# Reshaping an antibody interface on a Pseudomonas C1 peptidase

The target was a C1 family peptidase from Pseudomonas, possibly a single domain of a larger protein, and the binder was an antibody Fv.

Target sequence: MGLPEDHHFPYQQSEPGLPLPVLPTGVPLHGPDLALAALDLNKIKQWLGLGRPVGVLVSTTQSFMRPIDGVVAFETNVFPGRHAVVIVGYGHDQSGTEHYLICNSWGVAWGVNGHAWVPNSYLTAHASCIYGADK

Starting Fv: VH: EVKLVESGGGLVQPGGSLSLSCAASGFTFGLYHMTWVRQPPGKALEWLALIELLILGETTEYSASVKGRFTISRDNSQSILYLQMNALRAEDSATYYCTRADDLYKKMDYWGQGTTLTVSS VL: DIQMTQSPASLSVSVGETVTITCRATKNIYMFVAWYQQKQGRSPQLLVYAADLLADGVPSRFSGSGSGTQFSLRINSLQSEDFGNYYCQHAYTNYITFGGGTKLEIK

Co-folded model of the target and the binder:
Amino acid sequence: MGLPEDHHFPYQQSEPGLPLPVLPTGVPLHGPDLALAALDLNKIKQWLGLGRPVGVLVSTTQSFMRPIDGVVAFETNVFPGRHAVVIVGYGHDQSGTEHYLICNSWGVAWGVNGHAWVPNSYLTAHASCIYGADK
Amino acid sequence: EVKLVESGGGLVQPGGSLSLSCAASGFTFGLYHMTWVRQPPGKALEWLALIELLILGETTEYSASVKGRFTISRDNSQSILYLQMNALRAEDSATYYCTRADDLYKKMDYWGQGTTLTVSS
Amino acid sequence: DIQMTQSPASLSVSVGETVTITCRATKNIYMFVAWYQQKQGRSPQLLVYAADLLADGVPSRFSGSGSGTQFSLRINSLQSEDFGNYYCQHAYTNYITFGGGTKLEIK
């Protein structure tokens, strides 16, 4: 499954997750070309602006496992282990809080059609970056 | 179109060794955990070992019943899962299944048909 | 180690009945439970994951419920193809355990 041809995502005027863009199920992350980097939200936005999805490893929370209307609420308590997801977009909610659209490549039942919005506070607390190909 | 095909089962004497393999196709192998599960005839399922997907470092976990005797490994370039079994005992006689598991729910959504190991003198 | 105690060990029931199979975990495993069906002579097949999410292609007469330490699989309006063995699995950590299984037989 390839990356979407146009990586530009519409800015949302309301809460993330309504309506969500239609994207392919999952964006694969592959082996030896992966580049690991510290989490940097500005670099993530730069990569997305270049049409490049961004892999991240996240810890999961109760809200992550069951997003409400495609949105993951911030929580401090995490479950054991890490989970690989792909950031495919970003935007802001009504209050101006930055959110990132993530794609879970393991099925469409999670979130809305395999996607959910996470606030920037979730990524800063619970994530580390894995970039696809290092350019 | 996901397929998992185990091979390498057979008859082995107690104390012997055997290597199982599982050929995977129809999915991106390196993005999934892989596991081995066995089932003695007429008995319950028993999980044996898990190896994490590539990006999480392919760390391994073993059930207490096989730790130190069995080794799980994977070749992501060929999409093959392995189980090296040493110091085999009669109670290791079972059908051995290869399974795929996601890293979020650890659900085993695809299973092979199984390969049978018999340990007897 | 987290152990899964599954009950009953067997059930003898008629087509059209509703059955419930339960699993108890020795620790809080939140929603991290999966359920499998194994028909005689075949490999197991996933029915339910995350306690209550139905796997693709599974009929809606199957449902899962529970959280924490107690979980259930319910089969409404049992069909002839539903007879076989059922297993729960915890998925909270990479050290996985199955329940002891439930044999569902025709009365």

HC and LC mark heavy- and light-chain residues, and unmarked residues belong to the target. Numbering runs sequentially along each chain rather than following an antibody scheme.

The site was built largely from loops, including Phe79 to Arg82 and Ser105 to Trp110. Strands supplied Leu57, His83, Ala84 and Tyr131, while helical Gln62 and Met65 lay just ahead of Arg66.

All structures and binding changes here came from a computer model's assessment of predicted interfaces, and none was measured. Each mutant was made from, and compared with, the working design, meaning the best one up to that point.

## CDR-H3 and CDR-L1 around His83 and Phe79

HC D103T, in CDR-H3, reduced predicted binding. HC Asp103 had hydrogen-bonded to His83 and the Ala84 backbone while packing against His83 and Trp106. Threonine still bonded to His83 but lost Ala84 and Trp106. Its branched, neutral side chain was probably a poor substitute for a compact carboxylate in this polar spot.

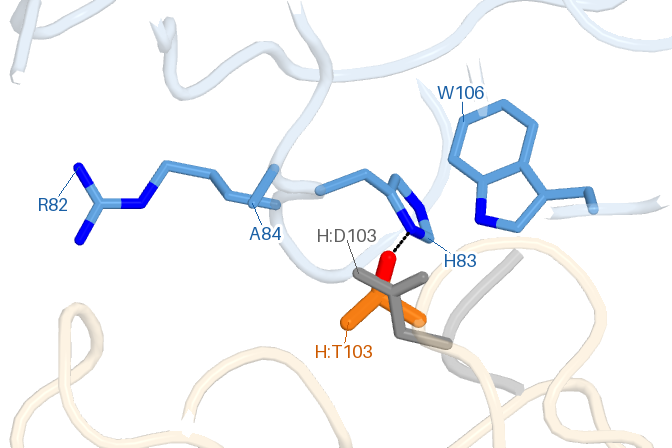
HC D103T beside Arg82, His83, Ala84 and Trp106, with the old side chain gray, the new one orange and target residues blue. Here and below, any dashes link polar atoms that lie close in one sampled model; the text goes by what most predictions agree on, which may be fewer bonds.

Pairing HC D102I in CDR-H3 with LC F32M in CDR-L1 gave a far weaker modelled interaction. HC Asp102 had rested against Trp106, and LC Phe32 against Met65 and Phe79. The mutant could not be placed reliably on the target, so there were no new contacts to interpret, and the loss could not be assigned to either swap.

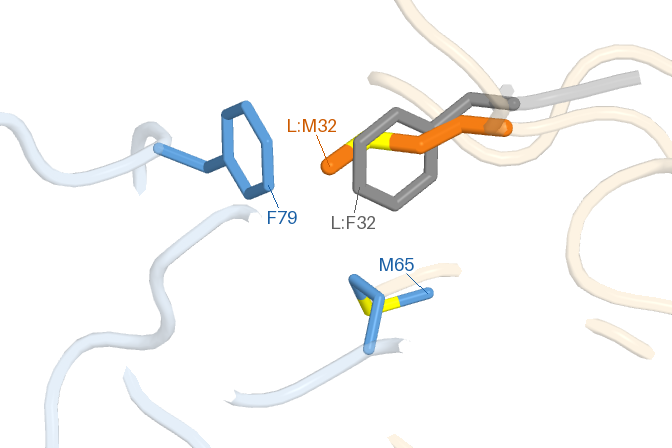
LC F32M with target Met65 and Phe79.

LC M31Y, also in CDR-L1, scored below the working design. Methionine had packed against Met65 and Phe79, whereas tyrosine only grazed Gln62 and Arg66. A flexible chain may have followed this hydrophobic surface better than a rigid ring could.

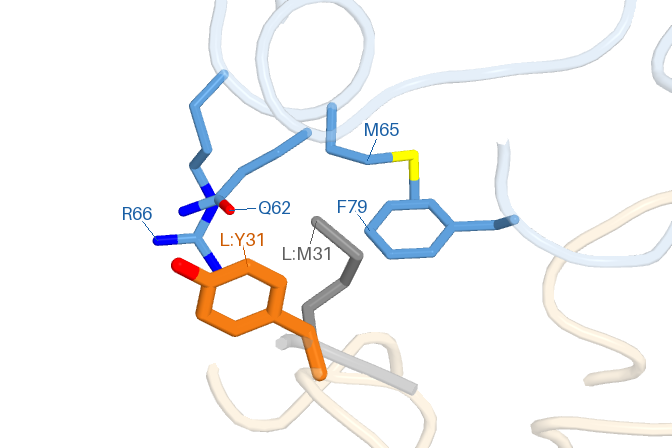
LC M31Y among Gln62, Met65, Arg66 and Phe79.

With HC D103Y, predicted binding fell sharply. No trustworthy model of the complex emerged to show what replaced the aspartate's bonds to His83 and Ala84. Tyrosine removed the charge and added considerable bulk, and either could have mattered.

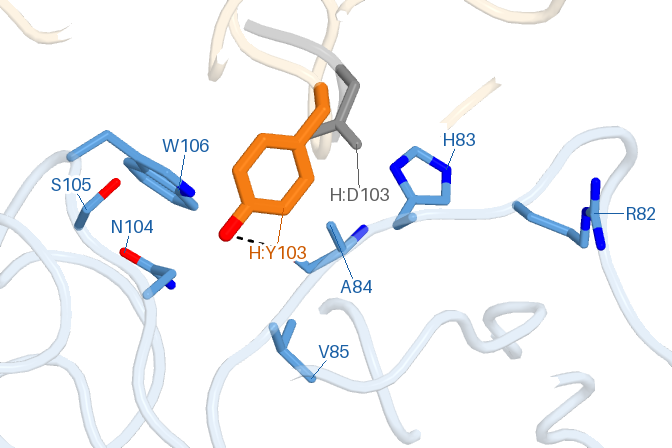
HC D103Y with Arg82, His83, Ala84, Asn104 and Trp106 nearby.

HC L104F left predicted binding essentially unchanged. This CDR-H3 leucine had packed on Phe64, Met65 and His83. Phenylalanine gave up Phe64, kept the others and reached Thr60, Phe79 and Trp106. The position evidently had room for a larger hydrophobe, but touching more residues brought no advantage, and leucine stayed.

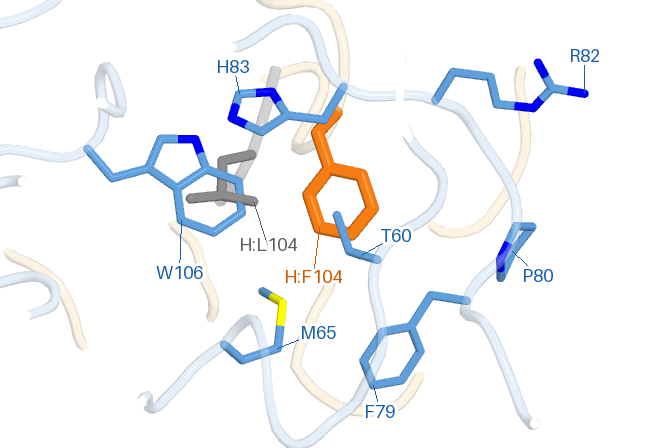
HC L104F surrounded by Thr60, Met65, Phe79, His83 and Trp106.

The mutant carrying HC L104H and LC F32M was far inferior by the score. The Fv shifted, and the histidine left Phe64 and Met65, hydrogen-bonding to Thr60 and packing on Thr60, His83 and Trp106. LC Met32 kept no stable contact where phenylalanine had covered Met65 and Phe79. Both mutants containing LC F32M had fared badly, which suggested that the ring mattered, though that swap was never tested alone.

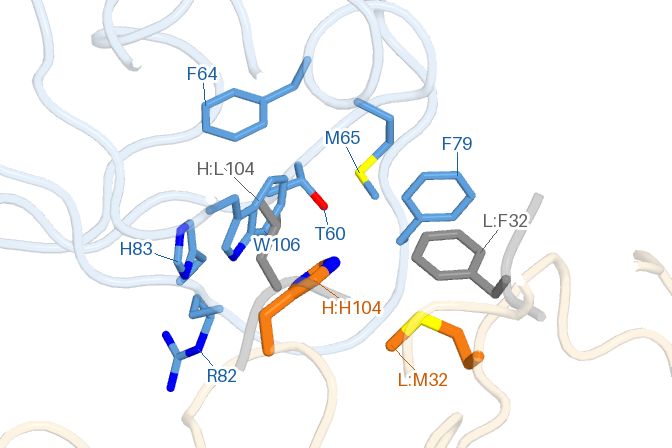
HC L104H and LC F32M with Thr60, Phe64, Met65, Phe79 and His83.

## Further along CDR-H3

HC K106R improved predicted binding and entered the working design. Lysine had made no lasting target contact, and arginine merely brushed Pro80 and Gly81. Elsewhere, HC Leu104 gained Trp110 and LC Tyr92 gained Phe79, while LC Met31 lost Phe79. Arginine keeps the positive charge but spreads it over a broad, flat group. Its own contact seemed too light to explain the gain, which may have come from neighbours settling differently.

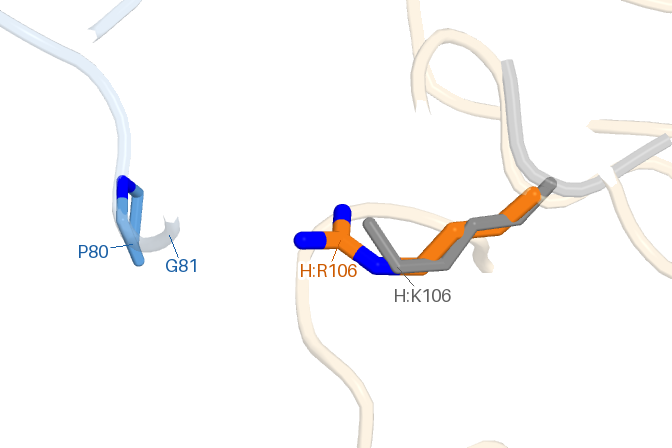
HC K106R next to Pro80 and Gly81.

The modelled interaction got stronger with HC Y105I, and this swap was carried forward too. Tyrosine had leaned on Met65, but isoleucine packed on Trp106 as the Fv changed position. HC Asp102 gained a hydrogen bond to Trp106, HC Leu31 met Tyr131, and HC Leu104 traded Phe64 and Met65 for Thr60. HC Asp103 no longer packed on Trp106. A smaller aliphatic side chain probably let the loop sit more favorably against the tryptophan, showing how one swap can rearrange contacts well beyond itself.

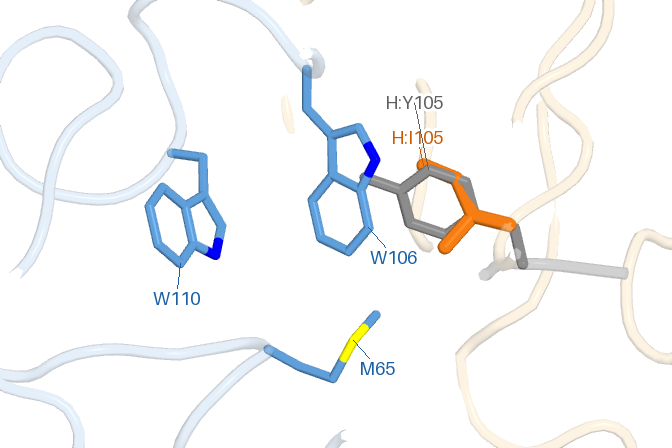
HC Y105I with Met65, Trp106 and Trp110.

## CDR-H1 and the Trp106 loop

HC G30R, in CDR-H1, scored level with the working design and was not adopted. Glycine had no steady partner, and arginine only skimmed Leu29 and Leu34. Such hydrophobic neighbours offered its charge little to pair with.

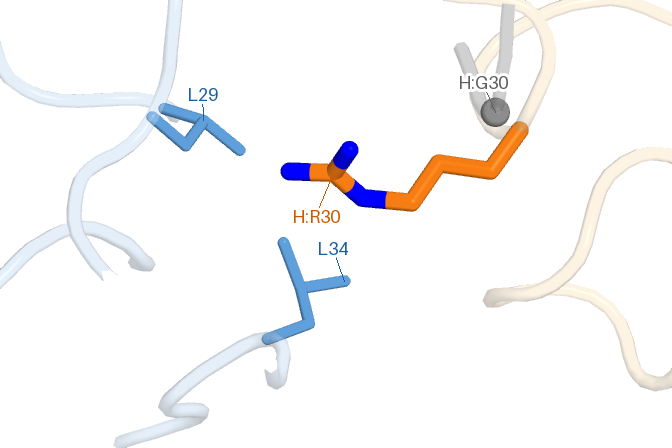
HC G30R near target Leu29 and Leu34.

Predicted binding was about the same after LC Y49F, a framework swap. Tyrosine had packed on Trp106 and hydrogen-bonded to its backbone, while phenylalanine kept only the packing. The hydroxyl therefore looked dispensable, perhaps because bonding to the target was little better than bonding to water. Tyrosine remained.

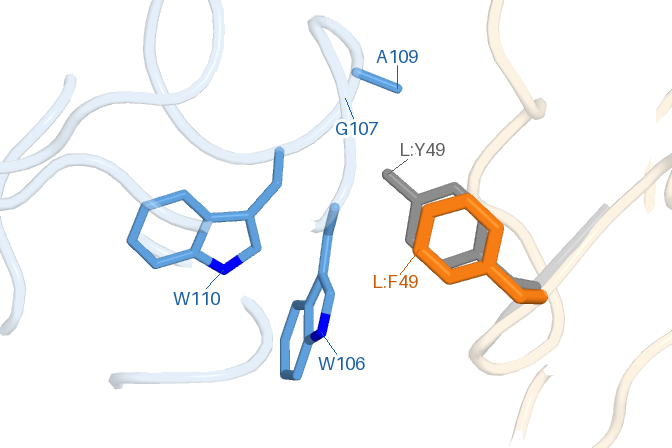
LC Y49F beside Trp106, Gly107, Ala109 and Trp110.

HC I105V made no real difference to the modelled interaction. Valine packed on Trp106 as isoleucine had, despite being a carbon shorter. A compact, branched hydrophobe seemed sufficient at this CDR-H3 position, and the working design kept isoleucine.

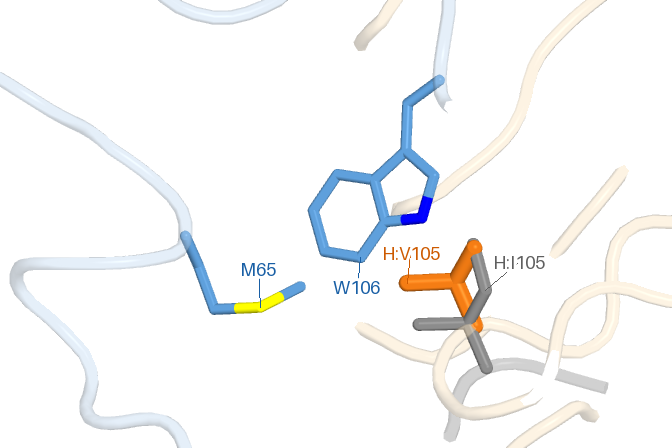
HC I105V with Met65 and Trp106.

Together, HC L31F in CDR-H1 and LC D56I in CDR-L2 greatly reduced predicted binding. HC Leu31 had packed on Tyr131. LC Asp56 had lain against Gly107 and Val108 and hydrogen-bonded to the Val108 backbone. Neither replacement held a contact. Isoleucine's side chain cannot accept a hydrogen bond, but this mutant could not separate that loss from the change at HC Leu31.

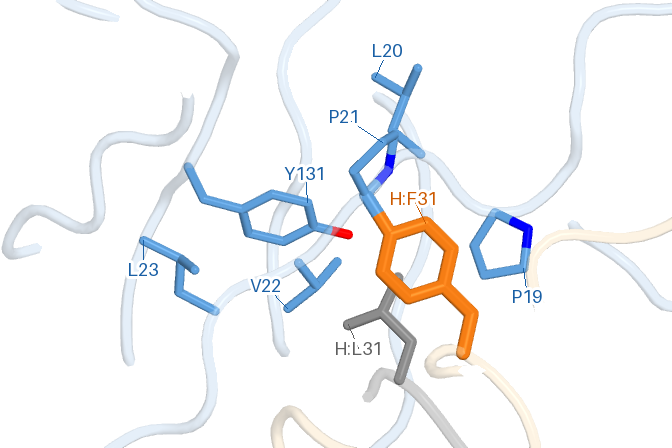
HC L31F with Tyr131 and the stretch from Pro19 to Leu23.

HC T28Q combined with LC D56I scored far below the working design. The CDR-H1 threonine had no steady contact by this stage, and glutamine scarcely reached Val27. LC Ile56 again let go of Gly107 and Val108. Packing also vanished between HC Leu31 and Tyr131, HC Lys107 and Trp106, and LC Leu53 and Trp110. As the swap common to both mutants, LC D56I was the likelier cause, possibly by loosening the hold on the Trp106 loop, but it was never isolated.

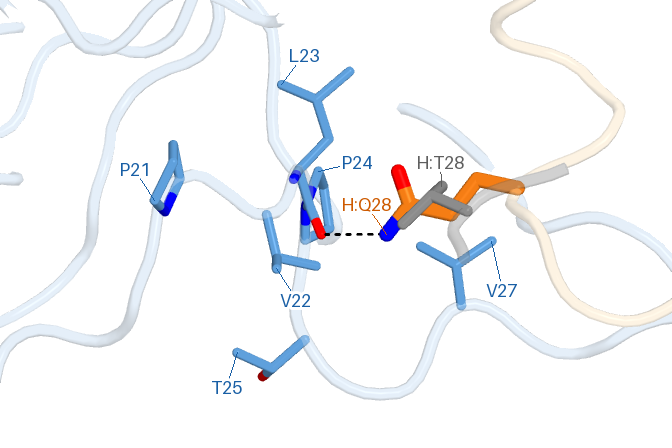
HC T28Q near Val27 and the stretch from Pro21 to Thr25.

## The CDR-H3 aspartates and neighbouring heavy-chain loops

HC D103H made the modelled interaction much weaker. Histidine preserved the hydrogen bonds to His83 and the Ala84 backbone, still packed on His83, and added packing on Ala84. The contacts thus did not explain the drop. Since threonine, tyrosine and histidine all lost ground, the position probably favored aspartate's negative charge together with its small size.

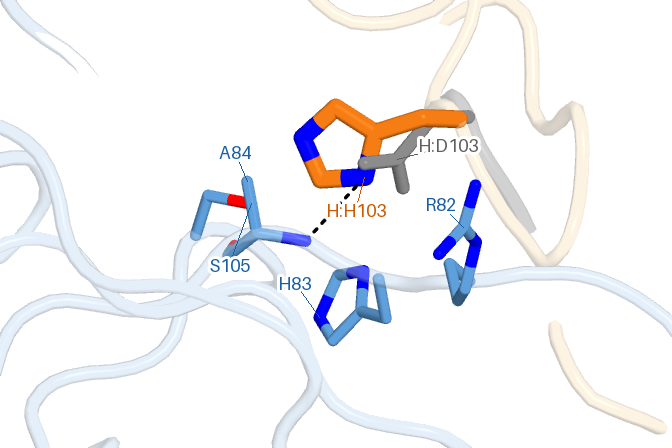
HC D103H with Arg82, His83, Ala84 and Ser105.

HC G30R with HC L53S, in CDR-H2, was superior by the score, and the pair joined the working design. HC Arg30 lightly touched Gly31, Pro32 and Leu34, where glycine had held no contact. Neither leucine nor serine at HC position 53 steadily touched the target, and HC Leu31 lost Tyr131, so the contacts gave no clear reason for the gain. HC G30R alone had been neutral, which pointed to the serine or to the combination, perhaps acting through loop shape.

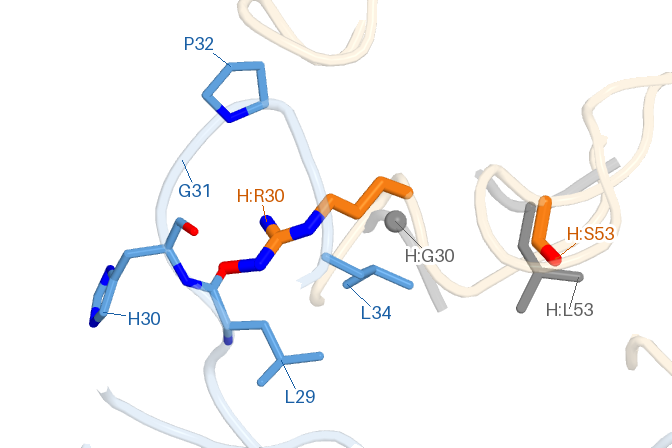
HC G30R and HC L53S with the target stretch from Leu29 to Leu34.

Predicted binding dropped steeply with HC D102W. Aspartate had both packed on and hydrogen-bonded to Trp106. Tryptophan packed on Ser105 and Trp106 without that bond, while LC Leu53 lost Ala109 and LC Asp56 lost Gly107. The bulky ring may have displaced the light chain from this loop. The mutant containing HC D102I had also done poorly, consistent with a preference for a small polar residue.

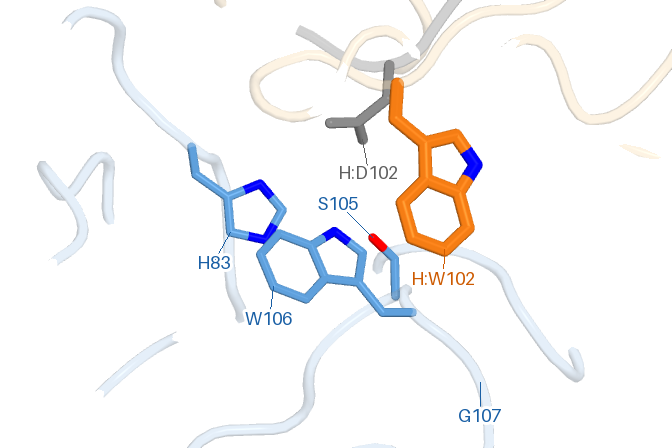
HC D102W with His83, Ser105, Trp106 and Gly107.

## The interface as a whole

The best design carried HC G30R, L53S, Y105I and K106R with an unaltered light chain. Its predicted binding was far better than that of the starting Fv, and its interface was modelled with confidence.

Final Fv: VH: EVKLVESGGGLVQPGGSLSLSCAASGFTFRLYHMTWVRQPPGKALEWLALIESLILGETTEYSASVKGRFTISRDNSQSILYLQMNALRAEDSATYYCTRADDLIRKMDYWGQGTTLTVSS VL: DIQMTQSPASLSVSVGETVTITCRATKNIYMFVAWYQQKQGRSPQLLVYAADLLADGVPSRFSGSGSGTQFSLRINSLQSEDFGNYYCQHAYTNYITFGGGTKLEIK

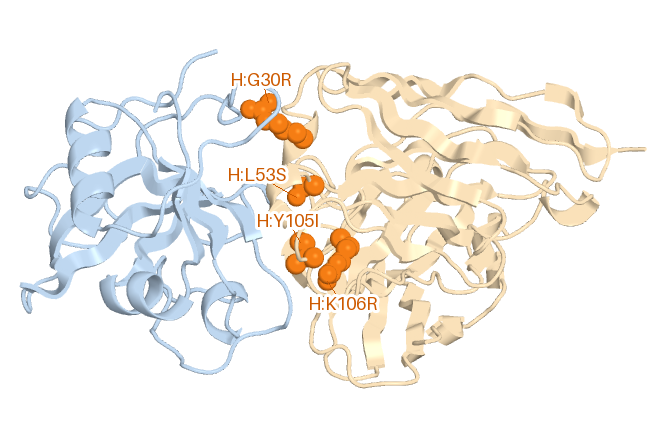
The whole final complex, with the target pale blue, the Fv pale orange and side chains that differ from the start as orange spheres.

Against this target, the predictions favored surrounding Trp106 and anchoring at His83 and Ala84. That meant aspartate at HC 102 and 103, leucine or phenylalanine at HC 104, and isoleucine or valine at HC 105. An aromatic ring at LC 49, with or without its hydroxyl, also lay on Trp106. Arginine was preferred to lysine at HC 106, and HC Arg30 helped only when paired with HC Ser53.

On the light chain, they favored flexible LC Met31 and, less certainly, aromatic LC Phe32 over Met65 and Phe79, along with LC Asp56 at the Val108 backbone. The salt bridge from LC Asp52 to Arg66 and the packing of HC Ile55 on Leu36, Leu57 and Tyr131 also featured in the final model, but neither position was varied.

The swaps to avoid, by these predictions, were replacements for HC Asp103, bulky hydrophobes at HC 102 and tyrosine at LC 31. LC F32M, LC D56I and HC L104H deserved caution, although each was seen only alongside another swap.